# Fitting a three-sided helical binder to a Fido domain

The target is a Fido domain-containing protein from the Patescibacteria group, and the binder is a 64-residue helical minibinder. Nothing here was measured in a lab: the structures are computed, and each effect is called from a structure prediction model's interface score.

Target sequence: MPKYLSEAEILLIHSRVVDETGGLHGIRDWNAIQSVVGQPQQAVFGEELYPTLFLKAAVYARNIIAHHPFLDGNKRTGITVASVFLSDNGYAIEAKDGEFYELALRIAEDKLEYAEIAEWFESRTTKVRVAKPRGKRKKS

Starting binder: MNKLQEIAEAIVEAARNGFDDESLKKARKVFKKHGFSDDELEKFISLFIRASKFLKKFKDIKFA

In silico complex, binder last:
Amino acid sequence: MPKYLSEAEILLIHSRVVDETGGLHGIRDWNAIQSVVGQPQQAVFGEELYPTLFLKAAVYARNIIAHHPFLDGNKRTGITVASVFLSDNGYAIEAKDGEFYELALRIAEDKLEYAEIAEWFESRTTKVRVAKPRGKRKKS
Amino acid sequence: MNKLQEIAEAIVEAARNGFDDESLKKARKVFKKHGFSDDELEKFISLFIRASKFLKKFKDIKFA
């Protein structure tokens, strides 16, 4: 079962984004927030509309960036929310400097489709082992 | 003020104080006020830290 982000978690990520990188705090469109929370797990007649983790991440990113639920920080928040979602579900995104910003601009200006965004995420992710210590326990 | 905004602000303020014992105590009071458990507080602190680490990788993020 995918681990989805709640409304509170998305708002916390946004608050962190604005606090660290600048911009106005605040919500512009609460309905857009509700859509972001619900849409990644939406199903019709028992079939998920976004059946892969990468499509779900793309929905998070695209909906935040394109629908502008916040006063500021929508690009940064959208990419961060999608990345945290993938990380919580066992995937780490690795991208070169500038690639995250460029993706956010393409979503906002070029209106990338969900499938294109999902392919971008999938091509740059690796599986992360859940809750596995890296090193030996040696102390002292 | 919206309770979710209060929770988010409490975590941000605790982080500004380095998550010291006093700041965590204040955050715990805000969480308890709104019916959130200590486990939920720990989850939100963990989320804040993970989001912060990711944002450090965004060297060129400077925009809304």
């Amino acid at each position: 079962m995918p681990k989805y982000l709640s409304e509170a978690e998305i708002l916390l990520i946004h608050s962190r984004v604005v606090d660290e990188t600048g911009g106005l705090h605040g919500i512009r469109d609460w309905n857009a927030i509700q859509s972001v929370v619900g849409q990644p797990q939406q199903a019709v007649f028992g079939e998920e509309l976004y059946p892969t983790l990468f499509l779900k991440a793309a929905v998070y990113a695209r909906n935040i960036i394109a629908h502008h639920p916040f006063l500021d920080g929508n690009k940064r928040t959208g990419i961060t929310v999608a990345s945290v979602f993938l990380s919580d579900n066992g995937y780490a995104i690795e991208a070169k400097d500038g690639e995250f910003y460029e993706l956010a601009l393409r979503i906002a200006e070029d209106k990338l489709e969900y499938a294109e965004i999902a392919e971008w995420f999938e091509s740059r992710t690796t599986k992360v082992r859940v809750a596995k210590p890296r090193g030996k326990r040696k102390k002292s | 003020m919206n309770k979710l905004q209060e929770i988010a602000e409490a975590i941000v303020e605790a982080a500004r104080n380095g998550f010291d014992d006093e700041s965590l105590k204040k955050a715990r009071k805000v969480f308890k006020k709104h019916g959130f458990s200590d486990d939920e507080l720990e989850k939100f602190i963990s989320l804040f830290i993970r989001a912060s680490k990711f944002l450090k990788k965004f060297k060129d993020i400077k925009f809304a």

The starting binder leans on the target with helices 1, 3 and 4. From helix 1, Ala8 and Ile11 pack against target Leu12, while binder Arg16 forms a salt bridge with target Asp19. Helix 3 supplies most of the greasy surface: Phe44, Leu47 and Phe48 surround target Leu12, and Phe54 sits on target Ile79, Thr80, Ser83 and Phe100. Arg50 pairs with target Asp88. Near the end of the chain, Phe58, Asp60 and Phe63 reach target Phe100, Gly98 and Tyr101.

## Trial 1: S52N/K62L

Problem: Ser52 on helix 3 hydrogen-bonds to target Arg16, while Lys62 on helix 4 has no steady partner. What happens with Asn and Leu there?

Solution: Predicted binding is stronger, and both swaps are carried forward. Asn52 keeps the hydrogen bond, and Leu62 now packs on target Glu20, though Phe63 lets go of target Tyr101. A nonpolar side chain may simply gain more from lying against the surface here; the two swaps are not separated.

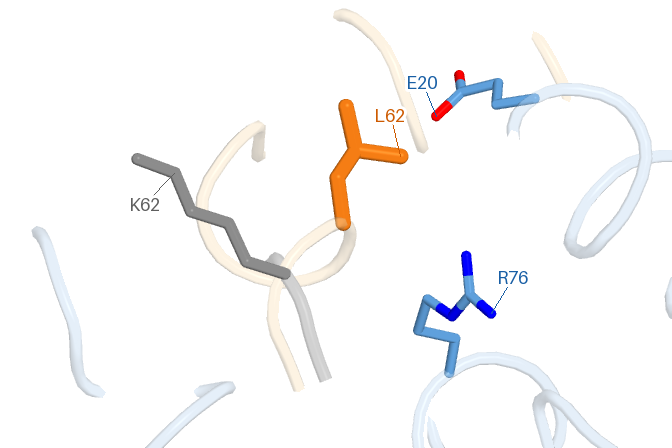
K62L, with the old binder laid onto the new pose: old side chain gray, new one orange, target residues Glu20 and Arg76 blue. These views use one predicted model apiece and draw its polar contacts as dashes; the text goes by what most predictions agree on, which may be fewer bonds.

## Trial 2: F48L/L55F

Problem: On helix 3, Phe48 packs on target Leu12 and Arg16, and Leu55 on target Arg16 and Thr80. Can the aromatic ring move from 48 to 55?

Solution: Predicted binding is far weaker, so the incumbent stays. Leu48 touches the same two residues, and Phe55 even adds target Val17 and Glu20. The contacts don't explain the loss; the bulkier ring at 55 may fit poorly.

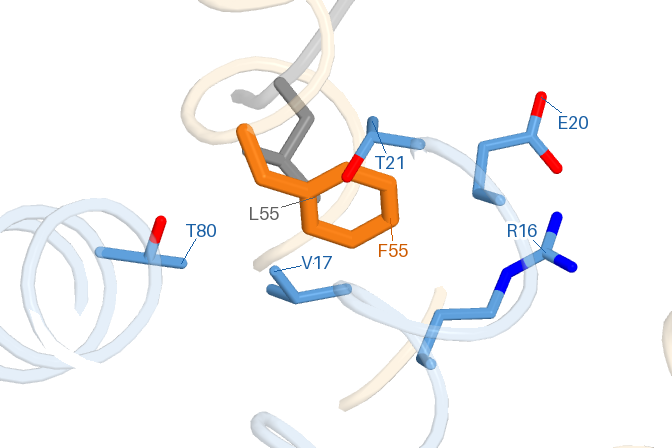
L55F beside target residues Arg16, Val17, Glu20, Thr21 and Thr80.

## Trial 3: L47M/L55Q

Problem: Leu47 sits in the middle of helix 3, against target Glu9, Leu12 and Ile13, and Leu55 again touches target Arg16 and Thr80. Will Met and Gln serve as well?

Solution: Predicted binding is far weaker, and the incumbent stands. The model no longer settles on a trustworthy placement, so there are no new contacts to read. Met is more flexible than Leu, which may cost something at 47, but the pair can't be untangled.

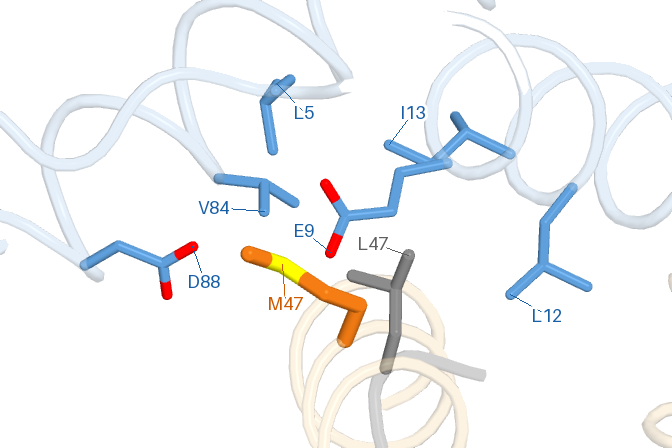
L47M beside target residues Leu5, Glu9, Leu12, Ile13, Val84 and Asp88.

## Trial 4: A64L

Problem: Ala64, the last residue, packs on target Tyr101 with its one small methyl group. What does a longer nonpolar side chain do?

Solution: Predicted binding is stronger, and A64L joins the incumbent. Leu64 packs on target Lys75, Arg76, Tyr101 and Ala104. As the only swap, it gets the credit, probably because it covers more nonpolar surface. Nearby, Phe58 gains target Ala95, while Asp60 packs on target Tyr101 but comes close to the like-charged Asp97.

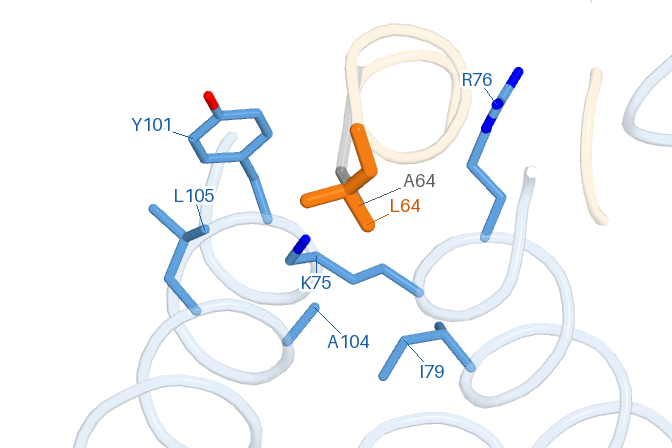
A64L beside target residues Lys75, Arg76, Ile79, Tyr101, Ala104 and Leu105.

## Trial 5: L47V/R50N/D60F

Problem: Leu47 packs on target Glu9, Leu12 and Ile13; Arg50 forms a salt bridge with target Asp88; Asp60 hydrogen-bonds to the backbone of target Gly98, Phe100 and Tyr101. Can all three change together?

Solution: Predicted binding is far weaker; none is kept. The pose shifts. Val47 loses target Leu12, Asn50 keeps only a hydrogen bond to Asp88, and Phe60 packs on target Asp97 and Gly98. Helix 1 gives up its hold on Leu12 through Ala8. Losing the charge at 50 is a plausible part of the cost, but not a proven one.

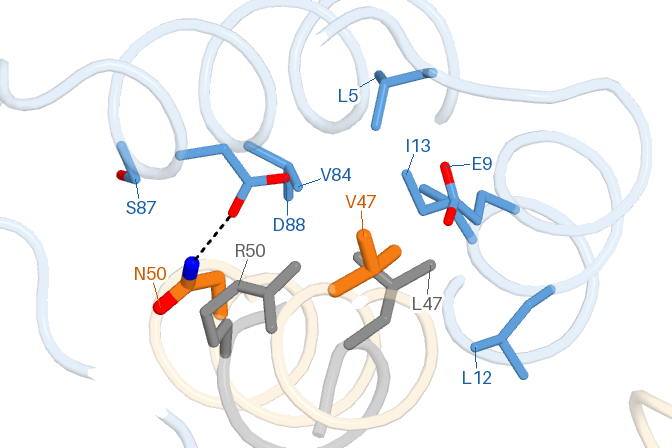
L47V and R50N beside target residues Leu5, Glu9, Leu12, Ile13, Val84, Ser87 and Asp88.

## Trial 6: F48Y/F58H

Problem: Phe48 packs on target Leu12 and Arg16, and Phe58, in the loop before helix 4, on target Ala95 and Phe100. Do these places tolerate more polar rings?

Solution: Predicted binding is stronger, and both swaps are carried forward. Tyr48 keeps both neighbors; His58 keeps Phe100 but drops Ala95. Both remain aromatic, which may be why the packing survives, though the contacts alone don't show where the gain comes from.

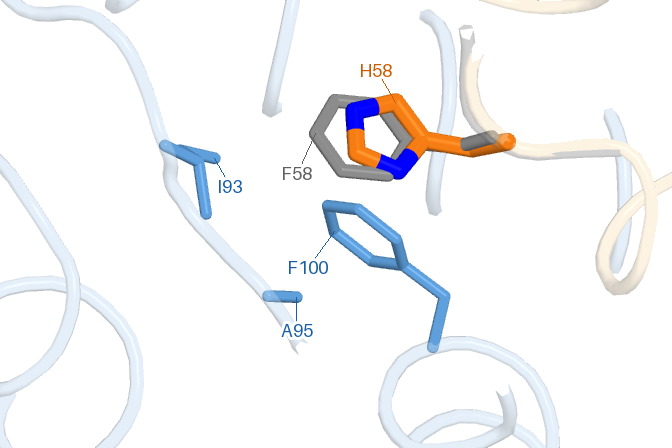
F58H beside target residues Ile93, Ala95 and Phe100.

## Trial 7: F44Y/H58D

Problem: Phe44 packs on target Ala8, Glu9 and Leu12, and His58 on target Phe100. What if 44 gains a hydroxyl and 58 an acid?

Solution: Predicted binding is weaker, so the incumbent is unchanged. Tyr44 loses Leu12. Asp58 still touches Phe100, but Asp60 drops its hydrogen bonds to the backbone of target Phe100 and Tyr101. An acid is a poor match for an aromatic ring, a likely but unisolated cause.

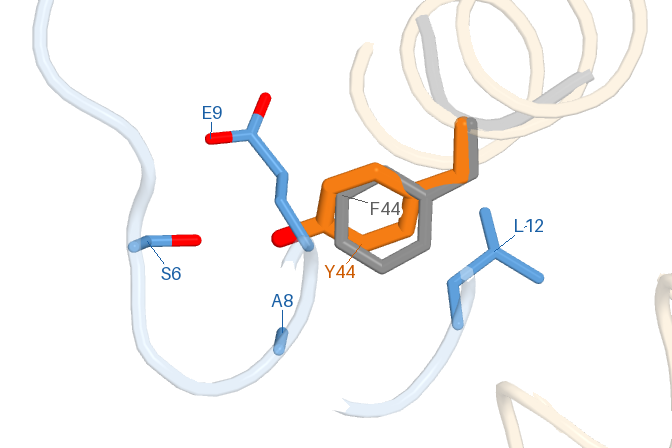
F44Y beside target residues Ser6, Ala8, Glu9 and Leu12.

## Trial 8: I11R/Y48W

Problem: Ile11 on helix 1 and Tyr48 on helix 3 both pack on target Leu12, and Tyr48 also reaches target Arg16. Can this spot take a charge and a larger ring?

Solution: Predicted binding is far weaker, and the incumbent holds. No reliable placement emerges, so neither new side chain can be assigned contacts. Putting a charged Arg where Ile met a Leu is the likelier fault, though Trp may contribute.

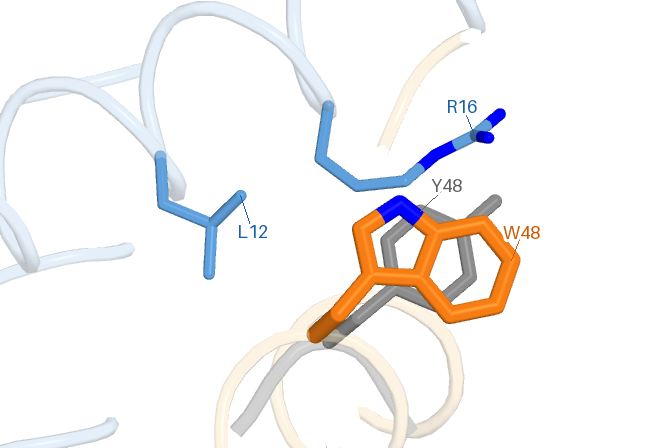
Y48W beside target residues Leu12 and Arg16.

## Trial 9: Q5E/F44L/F54L

Problem: Gln5 on helix 1 packs on target Ile27, Phe44 on target Ala8, Glu9 and Leu12, and Phe54 on target Thr80, Ser83 and Phe100. What follows from an acid at 5 and Leu at both Phe positions?

Solution: Predicted binding is stronger, and all three swaps are carried forward. Glu5 and Leu44 keep their predecessors' contacts, while Leu54 trades Thr80 and Phe100 for target Val84. Elsewhere, His58 hydrogen-bonds to the backbone of target Ile93, Leu62 reaches target Val17, and Leu64 reaches target Ile79. Smaller side chains may let the helices settle closer, but no single swap can claim the gain.

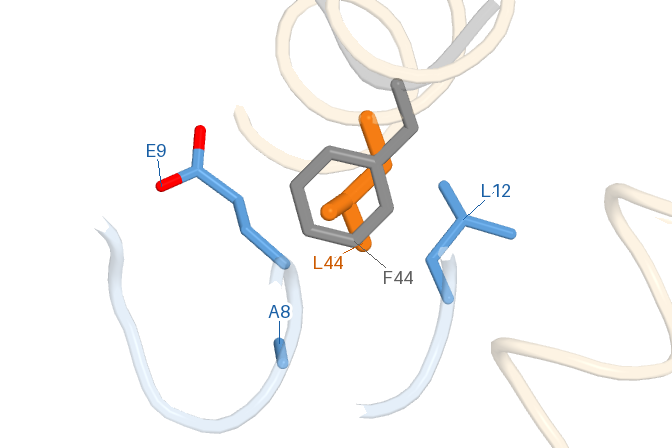
F44L beside target residues Ala8, Glu9 and Leu12.

## Trial 10: N2V/L54Q/L62D

Problem: Asn2 packs on target Trp30, Leu54 on target Ser83 and Val84, and Leu62 on target Val17, Glu20 and Thr21. Can they become Val, Gln and Asp?

Solution: Predicted binding is weaker; the incumbent stays. Val2 only grazes Trp30, Gln54 keeps its neighbors, and Asp62 loses its packing and sits near Glu20. Two acids side by side repel, a reasonable suspect among three swaps.

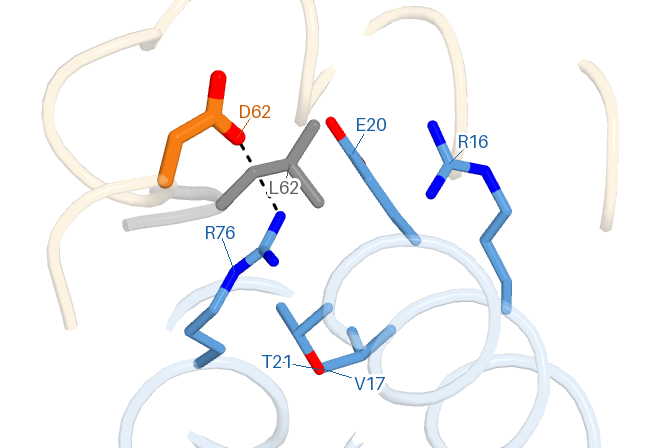
L62D beside target residues Arg16, Val17, Glu20, Thr21 and Arg76.

## Trial 11: R50H/H58V/I61Q

Problem: Arg50 holds target Asp88 by a salt bridge, His58 packs on target Phe100 and hydrogen-bonds to the backbone of Ile93, and Ile61 on helix 4 packs on target Ile79 and Phe100. How do His, Val and Gln fare?

Solution: Predicted binding is far weaker, and nothing is carried forward. The pose shifts: His50 hydrogen-bonds to target Ser87 and Asp88, Val58 packs on Ile79 and Phe100, and Gln61 turns to target Ala95, Asp97 and Phe100. Leu62 leaves Val17 and Glu20. Placing a polar Gln in a nonpolar contact may be part of the trouble.

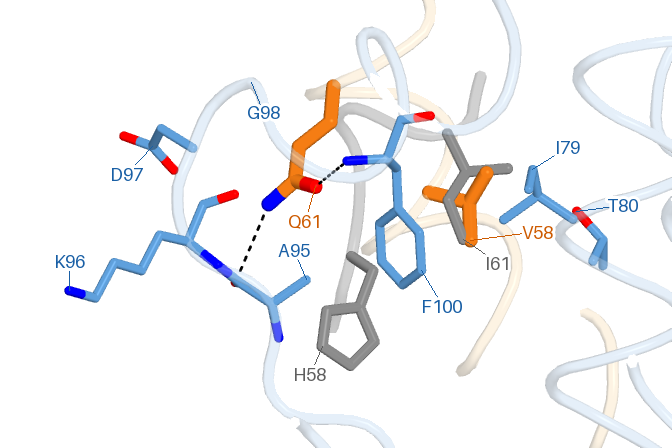
I61Q and H58V, with the old binder laid onto the new pose, beside target residues Ile79, Thr80, Ala95, Lys96, Asp97, Gly98 and Phe100.

## Trial 12: D60E

Problem: Asp60 on helix 4 now makes only glancing contact with target Lys96, Asp97, Gly98 and Phe100. Does a longer acid do more?

Solution: Predicted binding is about the same, so the incumbent keeps Asp60. Glu60 hydrogen-bonds to the backbone of target Gly98 and Tyr101, yet lies close to Asp97, whose matching charge may offset the gain.

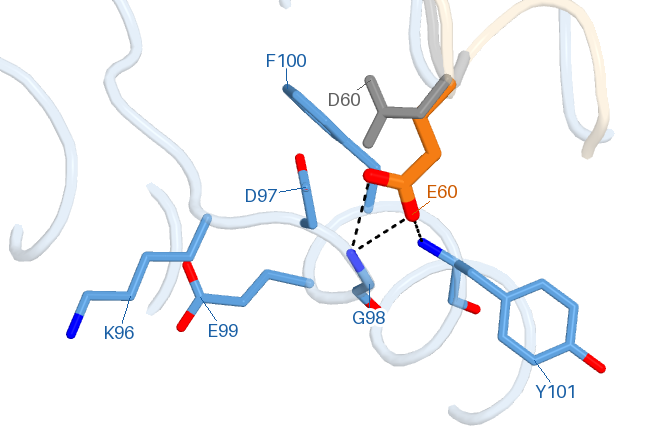
D60E beside target residues Lys96, Asp97, Gly98, Glu99, Phe100 and Tyr101.

## Trial 13: E5N/I7F

Problem: Glu5 packs on target Ile27, and its helix 1 neighbor Ile7 just brushes target Ala8. What do Asn and Phe change?

Solution: Predicted binding is far weaker, and the incumbent remains. Asn5 has only light contact with target Leu11 and Ile27, and Phe7 finds no steady partner. So small a change in contacts doesn't account for so large a drop; the bulky Phe may disturb the binder itself.

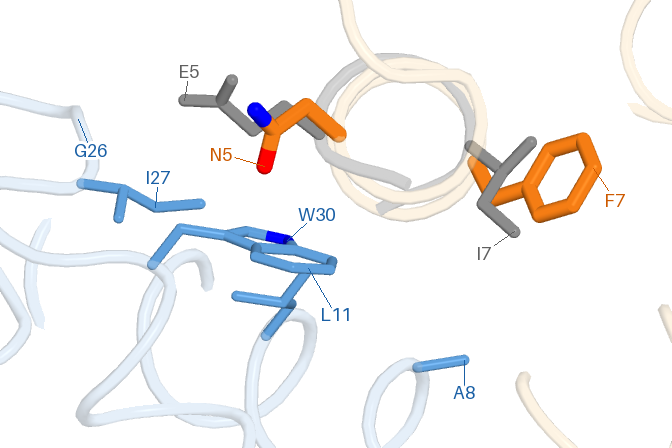
E5N and I7F beside target residues Ala8, Leu11, Gly26, Ile27 and Trp30.

## Trial 14: D60Q

Problem: Asp60 still has only that light touch near target Asp97. What if its charge is removed?

Solution: Predicted binding is essentially level, and Asp60 stays in the incumbent. Gln60 hydrogen-bonds to the backbone of target Lys96, Gly98 and Phe100, and packs on Phe100. These extra bonds bring no predicted gain, perhaps because this polar edge is exposed to water.

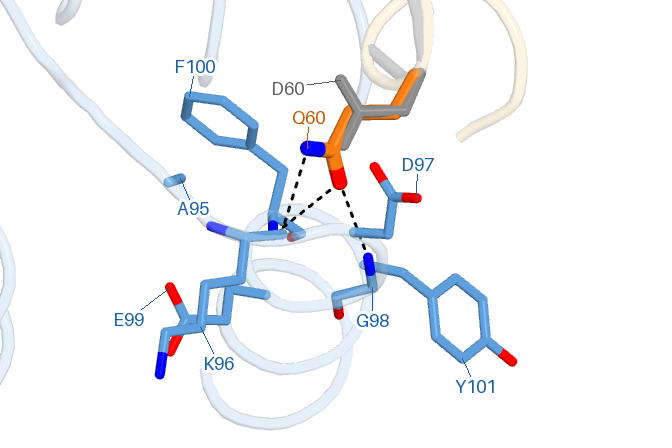
D60Q beside target residues Ala95, Lys96, Asp97, Gly98, Glu99, Phe100 and Tyr101.

## Trial 15: A8G/I61L

Problem: Ala8 packs on target Leu12, and Ile61 on target Ile79 and Phe100. Can Gly and Leu replace them?

Solution: Predicted binding is weaker; neither is kept. Gly8 scarcely meets Leu12, while Leu61 holds both of its neighbors. Leu62 loses target Val17 and Thr21. Gly lacks a side chain and loosens helices, so it is the likelier culprit.

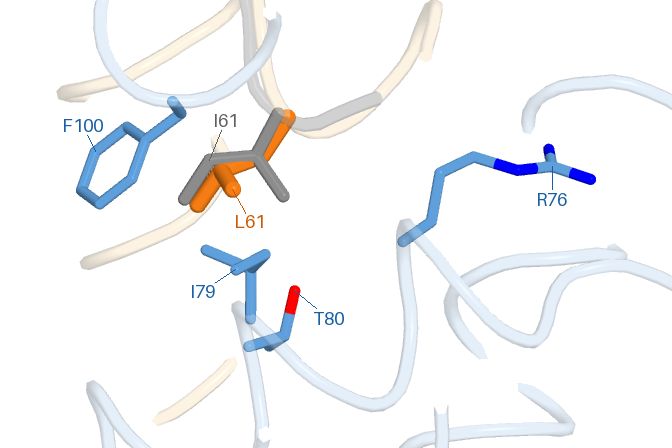
I61L beside target residues Arg76, Ile79, Thr80 and Phe100.

## Trial 16: Y48F/L62K/L64N

Problem: Tyr48 packs on target Leu12 and Arg16; Leu62 on target Val17, Glu20 and Thr21; Leu64 on target Lys75, Arg76, Ile79, Tyr101 and Ala104. What if 48 loses its hydroxyl and the two Leu residues turn polar?

Solution: Predicted binding is weaker, and the incumbent stands. Phe48 keeps its contacts and Lys62 forms a salt bridge with Glu20, but Asn64 retains only slight contact with target Thr21 and Arg76. The lost nonpolar packing at 64 probably outweighs the new charge pair.

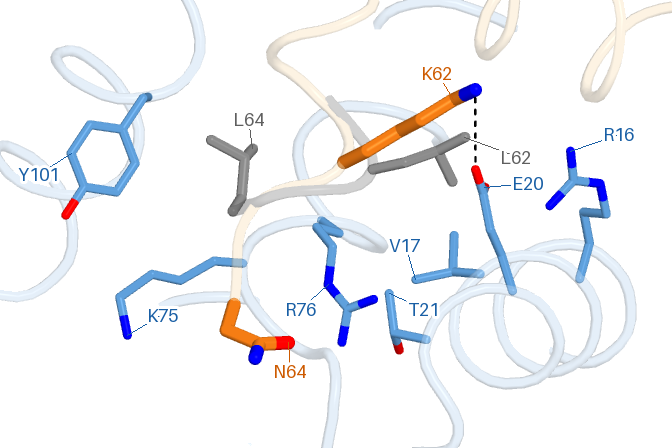
L64N and L62K beside target residues Arg16, Val17, Glu20, Thr21, Lys75, Arg76 and Tyr101.

## Trial 17: L55N

Problem: Leu55 packs on target Arg16, Val17 and Thr80. Can a polar side chain do its job alone?

Solution: Predicted binding is about the same, so Leu55 stays. Asn55 hydrogen-bonds to Arg16 and Thr80, while Leu62 loses Val17 and Leu64 loses Ile79. Polar bonds gained and packing lost may roughly cancel.

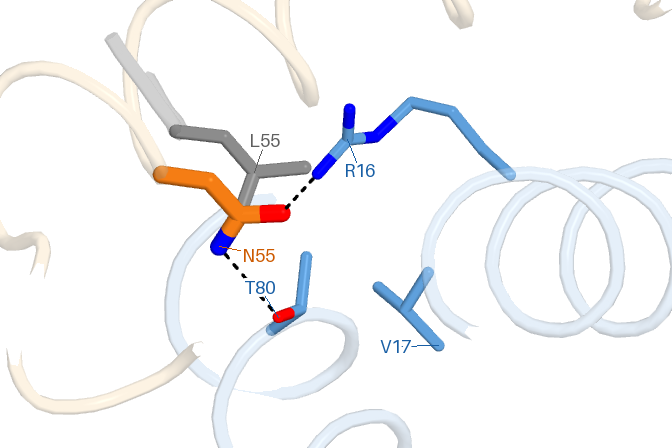
L55N beside target residues Arg16, Val17 and Thr80.

## The final design

The best design is the incumbent set in trial 9, carrying Q5E, F44L, F48Y, S52N, F54L, F58H, K62L and A64L. Its predicted binding is far stronger than the starting design's.

Final binder: MNKLEEIAEAIVEAARNGFDDESLKKARKVFKKHGFSDDELEKLISLYIRANKLLKKHKDILFL

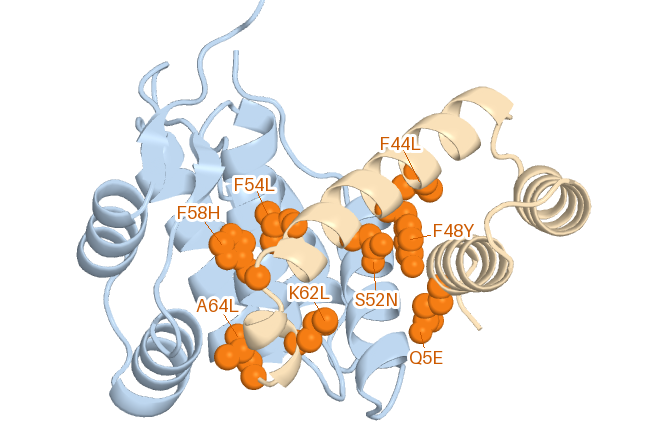
The whole final complex, target pale blue and binder pale orange, with the side chains that differ from the start shown as orange spheres.

## What this target wants from a binder

The predictions favor a nonpolar cluster around target Leu12: Ala8, Ile11, Leu44 and Leu47, with aromatic Tyr48 at its edge. Met or Val at 47, Arg at 11 and Gly at 8 all appear in weaker designs, though always alongside other swaps.

At the far end, Leu64 is the clearest lesson, since A64L improved the prediction alone. Leu62 and Ile61 extend that nonpolar strip; an acid at 62 faces target Glu20 and is best avoided. His58 suits target Phe100 better than Asp or Val did in their combined trials.

Charge matters at two spots. Arg50 faces target Asp88, and both trials that replaced it fell far behind, again in company. Binder Arg16 pairs with target Asp19 and was never varied.

Some positions are forgiving: Asp, Glu and Gln are predicted to be equivalent at 60, as are Leu and Asn at 55. Phe at 55 and at 7 appeared only in designs that fell far behind, so added bulk there looks risky, if unproven.